Substitutions in a nanobody against a ribosomal subunit interface protein

The target was the ribosomal subunit interface protein of the pseudomallei group.

Target sequence: MKLPLEISIQGMPRSAALEEAIARHAAKLERYCAEIIRCRVSVILDDKHKHQGKPFDVHVDVTIPGREIVSNRESDEDVYVALRDAFGNAERMLDDAASKRRDQTRRSA

Starting nanobody, numbered sequentially: QVQLVESGGGLVQAGGSLRLSCAASGFTFPILDMNWFRRAPGKEREFVAAILASDDDTFYTDSVQGRFTISRDHAKNTVSLQMNSLRPEDTAVYYCAANTYLRAKWDTYWGQGTRVTVSA

Predicted structure:
């Protein structure tokens, strides 16, 4: 893992499989943005305070120069599905941010 | 009753191979991931490999990457660990583990373990 990664897991015990999956998804973010300052991932299992059937909540917060990219997803079946979906959205948001910076650079070829 | 049963352990020379198997029975609820852990004498239990139920994606600890392969047989509800290029430091009791979620409760189930001894 090359970038600073912070993992918070609440409502469930830490699991090696979950942490490895988070680390792999976080590492893939560098493909979309070379300027990532840090990545914070929060996984919350809280069945008491949500609508029945969506107890897993994954938050991905990526800090880049000048802004933060925030992506969250919930799943009723599998924390790994919520994880994949949250990172997939974060990747798309990072790609959009990188494209806008390229467009703002006013250099002719 | 929920049960995980490992098999396939034994004595093997360095450079050899073994295939461990874990049979899961009695699970009437979803398993989210299946794992192999190991405990060497005098050490803490450590993660070896995992396979996810949703898409069969796999993860490995660095020391076994490229030598071990975790796989699933969905029809037999078993998980296997193919261990190649074994080294004396792979000597350990290997445990199968399953993480589950049911009715607001995350649970981990463990097998009794199977011993692997790798001689120099």

All structures and binding outcomes described here were predicted by computation, not measured.

1. The first candidate carried T58D/F59D in the binder's CDR2. T58 had made a backbone hydrogen bond to target R24, and F59 had rested against target E20, A21 and R24. Predicted affinity decreased sharply relative to the start, which remained the working design. No reliable complex was modelled, so the effects of the two new carboxylates could not be separated.

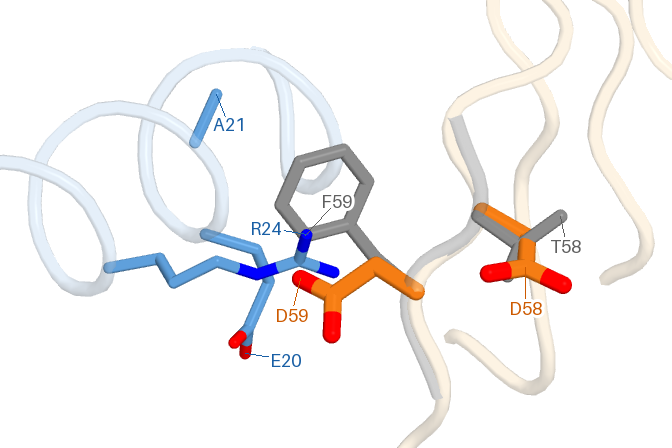
T58D/F59D overlaid on the earlier pose near target E20, A21 and R24, with old side chains gray, new ones orange and target residues blue. Only one of the repeated predictions is pictured each time, with dashes for its possible hydrogen bonds; only those that persist from model to model count as bonds in the text.

2. L52Y/D57E altered two other CDR2 residues: L52 had packed against target Y80, and D57 had formed a salt bridge with target R24. Bearing these substitutions, the binder was predicted to bind far less strongly. Its placement was uncertain. Both side chains grew and may have crowded the interface, but neither was tested alone.

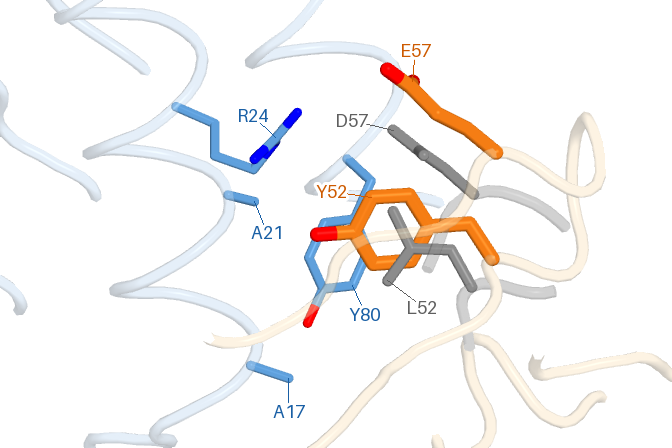
L52Y/D57E with target A17, A21, R24 and Y80.

3. F59D alone replaced the ring lying against target E20, A21 and R24. Predicted association was strongly disfavored relative to the working design, and no dependable pose emerged. This substitution therefore sufficed for a large loss without T58D, perhaps because the starting interface relied on the ring's packing against the target helix.

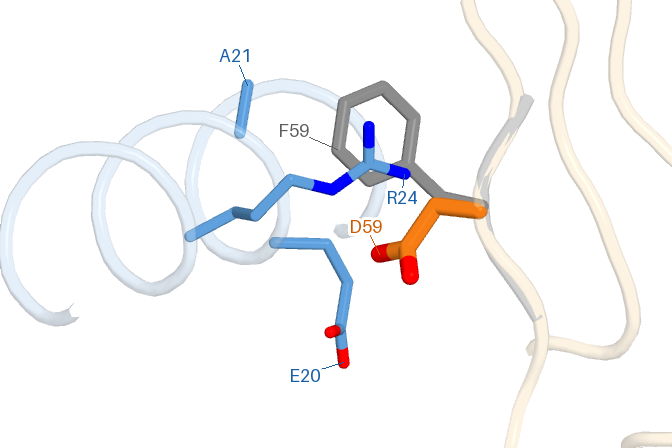
F59D overlaid on the earlier pose, with target E20, A21 and R24.

4. P30K replaced a CDR1 proline that had no consistent contact with the target. The predicted effect on binding was favorable, and the candidate became the working design. K30 lay against target D78 and formed a salt bridge with it, suggesting that a long, cationic side chain could reach an acidic loop residue that proline could not.

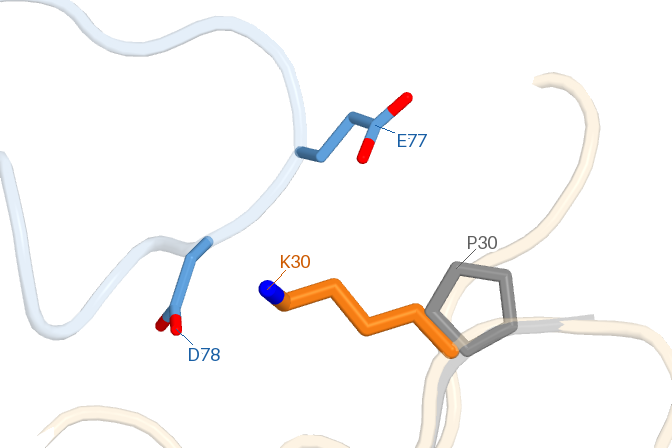
P30K with target E77 and D78.

5. L32Y changed a CDR1 leucine that touched target D78 and Y80 in the working design. The complex was predicted to be much looser, and its geometry could not be assigned with confidence. The space beside these target residues may have been too small for a rigid aromatic ring.

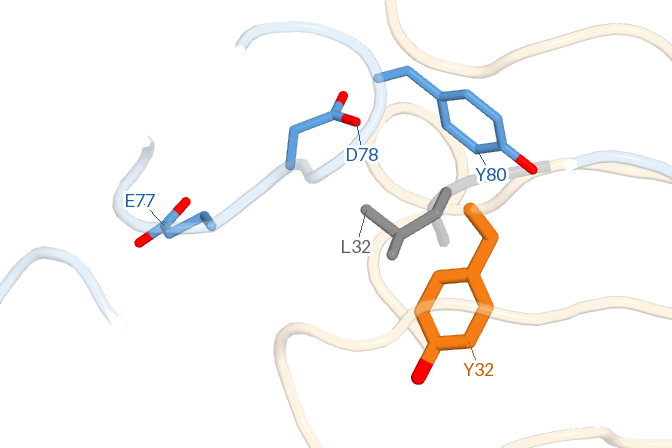
L32Y overlaid on the earlier pose, with target E77, D78 and Y80.

6. Y101W exchanged the CDR3 tyrosine that sat against target L45, P55 and F56. Against the working design, this candidate lost on predicted affinity. W101 met the same three residues, so the larger ring gained no partner and possibly fitted this hydrophobic patch less comfortably.

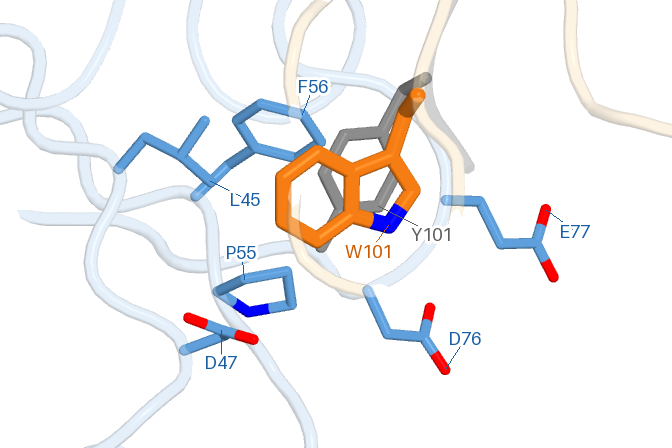
Y101W with target L45, D47, P55, F56, D76 and E77.

7. K30Q/F59L replaced both the lysine paired with target D78 and the ring on target E20, A21 and R24. Computed affinity decreased. Q30 only grazed target E77 and D78, while L59 kept A21 and R24. Binder L32 lost target Y80, and binder D33 and A50 lost target A17. In exchange, binder F47 reached A17 and binder S54 hydrogen-bonded to D78. The missing salt bridge was a plausible cause, although neither substitution was isolated.

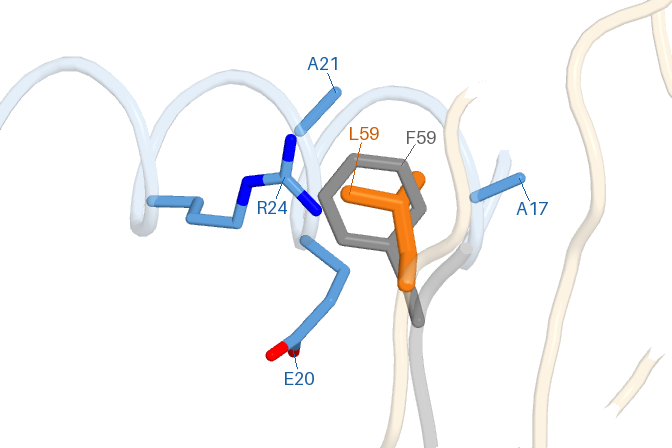
F59L with target A17, E20, A21 and R24.

8. K30S/W106H changed the same lysine at target D78, together with the CDR3 tryptophan that covered target M12, P13, F56 and V79. With this pair, the binder was expected to bind far less strongly, and it could not be placed reliably. Loss of the charge, loss of the broad nonpolar indole, or both could have been responsible.

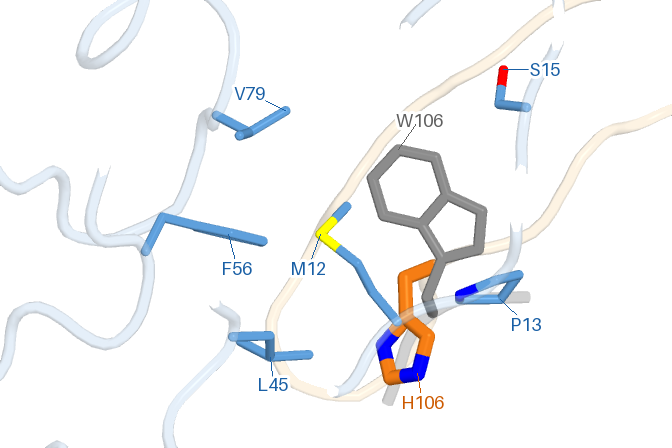
W106H with target M12, P13, S15, L45, F56 and V79.

9. L52I swapped the leucine against target Y80 for its isomer. Predicted association was favored over the working design, and the substitution was carried forward with P30K. I52 still contacted Y80, so the contacts did not explain the gain; branching nearer the backbone may have seated it better against the ring.

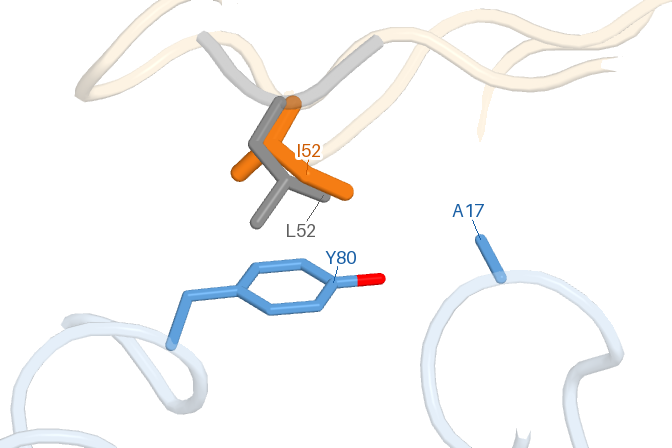
L52I with target A17 and Y80.

10. Y101I/A104G changed two CDR3 residues, the tyrosine on target L45, P55 and F56 and the alanine on target D47. The computed verdict was favorable, and both entered the working design. I101 retained all three partners, G104 only brushed target L45, D47 and P55, and binder W106 gained target S15. Smaller side chains may have let the loop settle more closely, although neither substitution could be credited alone.

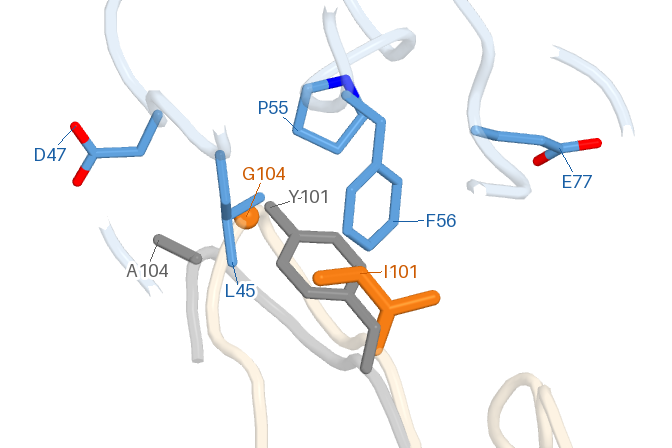
Y101I/A104G with target L45, D47, P55, F56 and E77.

11. D33L replaced a CDR1 aspartate that touched target A17 and Y80 and hydrogen-bonded to the latter. The complex was predicted to be far looser than with the working design, and no trustworthy pose was obtained. A leucine side chain cannot form a hydrogen bond, which probably contributed.

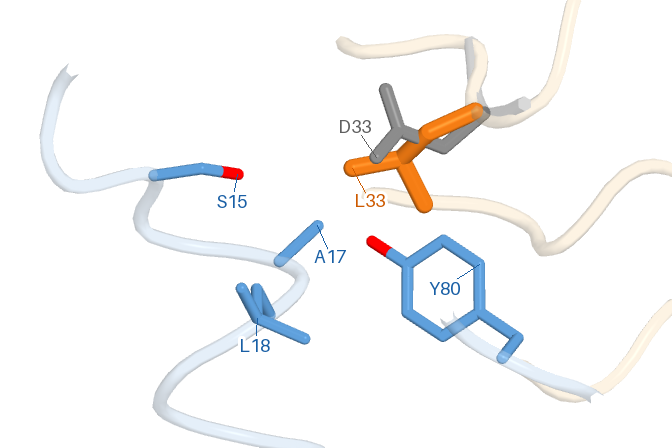
D33L overlaid on the earlier pose, with target S15, A17, L18 and Y80.

12. F59D, now in the updated working design, again removed the ring from target E20, A21 and R24. The candidate roughly tied on predicted affinity and was not retained. D59 touched E20 and R24, forming a salt bridge with the arginine but lying close to the glutamate's like charge. Binder D57 gained packing against R24, while binder T58 lost its backbone hydrogen bond. These effects may have cancelled. The contrast with candidate 3 suggested that the intervening substitutions had made the ring less necessary.

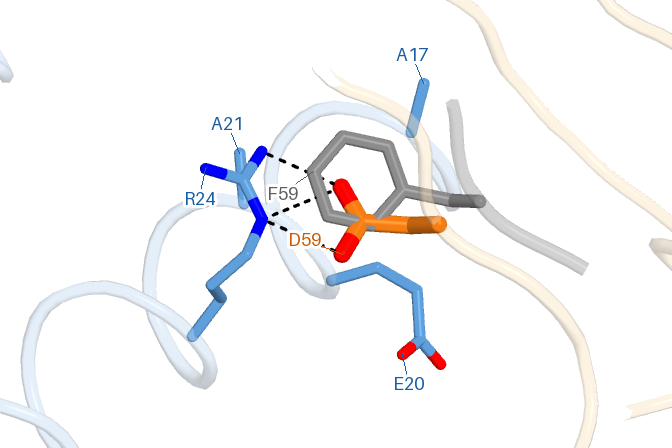
F59D with target A17, E20, A21 and R24.

13. I52F put an aromatic ring in place of the isoleucine against target Y80. Predicted affinity decreased greatly. F52 still touched Y80, but binder D33 and A50 lost target A17, and binder framework residue F37 gained target A16. The added bulk probably shifted the binder, consistent with the result for the pair containing L52Y.

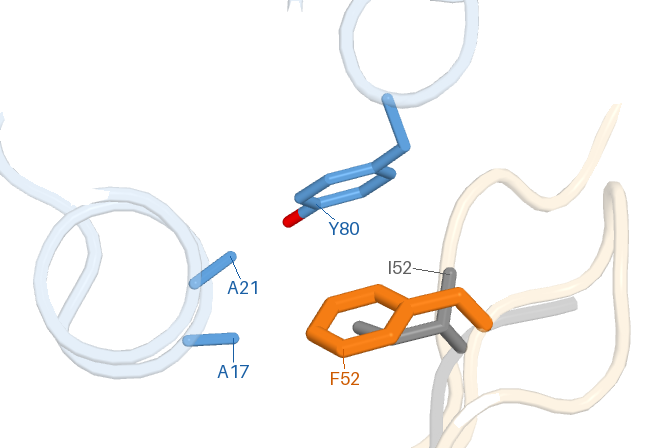
I52F with target A17, A21 and Y80.

14. F59L/I101V shortened the side chain on target E20, A21 and R24 and the one on target L45, P55 and F56. The binder was predicted to bind with about unchanged strength, and the working design was kept. L59 held the ring's partners and added target A17, whereas V101 retained only F56. A17 also gained binder F47 but lost binder D33 and A50. The new packing may have offset the losses.

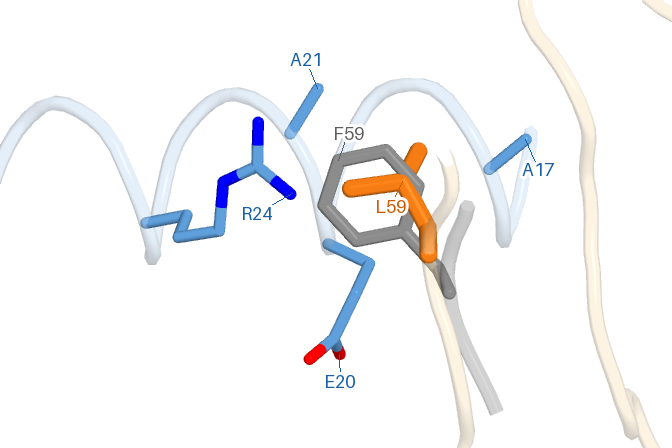
F59L with target A17, E20, A21 and R24.

15. L32F replaced the leucine that by then contacted target F56, D78 and Y80. Modelled association was strongly disfavored, with no well-defined binding pose. Since tyrosine had fared similarly, the aromatic ring was a likelier cause than the hydroxyl group.

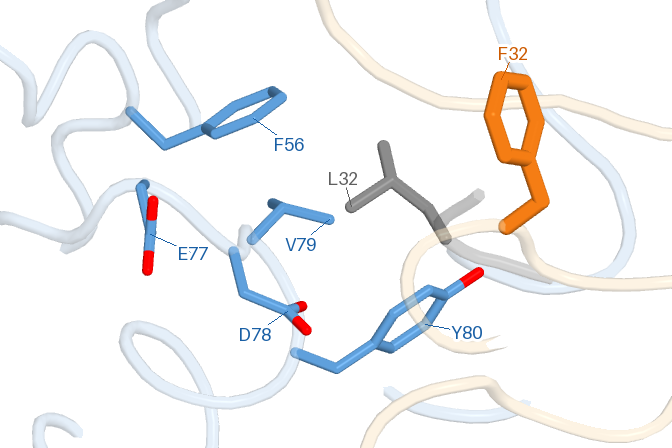
L32F overlaid on the earlier pose, with target F56, E77, D78, V79 and Y80.

16. A50S/R103Y changed a CDR2 alanine resting on target A17 and a CDR3 arginine in marginal contact with target D47. The predicted effect was unfavorable. S50 stayed against A17, and Y103 only skimmed target K50. The contacts offered little explanation, though a hydroxyl beside a methyl group, or the loss of positive charge near D47, might have been costly.

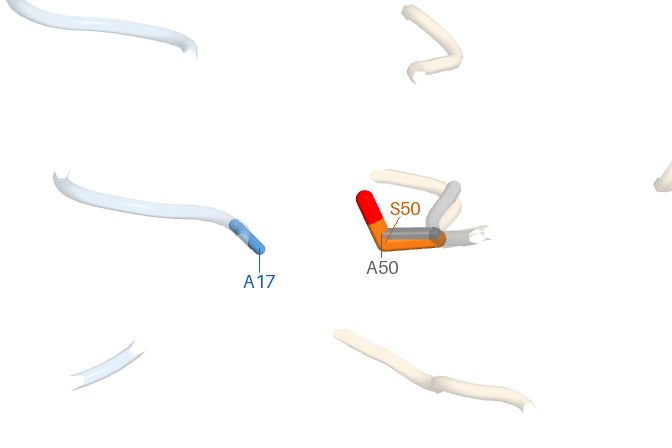
A50S with target A17.

The best design overall was candidate 10, which carried P30K/L52I/Y101I/A104G and was predicted to bind far better than the start.

Final sequence: QVQLVESGGGLVQAGGSLRLSCAASGFTFKILDMNWFRRAPGKEREFVAAIIASDDDTFYTDSVQGRFTISRDHAKNTVSLQMNSLRPEDTAVYYCAANTILRGKWDTYWGQGTRVTVSA

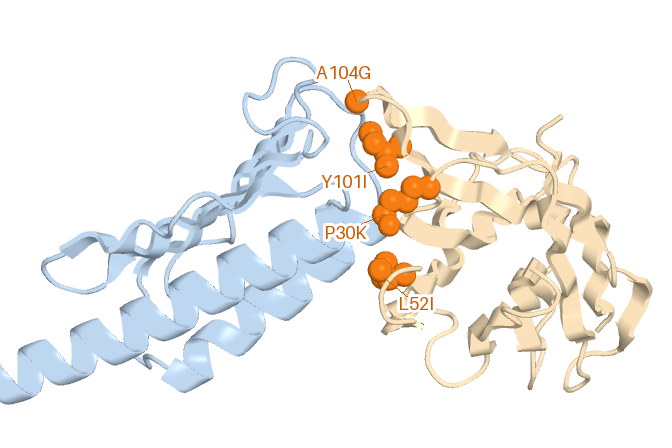
The whole final complex, with the target pale blue, the binder pale orange and side chains that differ from the start as orange spheres.

In this confidently modelled interface, the predictions favored lysine at binder position 30 to pair with target D78. Around target Y80, they favored leucine at binder position 32, a hydrogen-bonding aspartate at 33 and isoleucine at 52. In CDR3, they favored isoleucine at 101 on target L45, P55 and F56, in combination with glycine at 104, while binder W106 covered target M12, P13, S15 and F56.

Binder F47 and A50 rested on target A16 and A17, respectively. Two target arginines had polar partners: R24 met binder D57 and the T58 backbone, and R84 met binder S54 and D55, two positions that were never varied. Phenylalanine was the safest choice at binder position 59, since alternatives kept pace only in the final background.

The predictions argued against aromatic rings at binder positions 32 and 52, leucine at 33 and tryptophan at 101. Candidates that gave up binder K30 or W106 also fared worse, although each carried two substitutions. Overall, the models favored complementary charges and compact hydrophobic side chains over added bulk.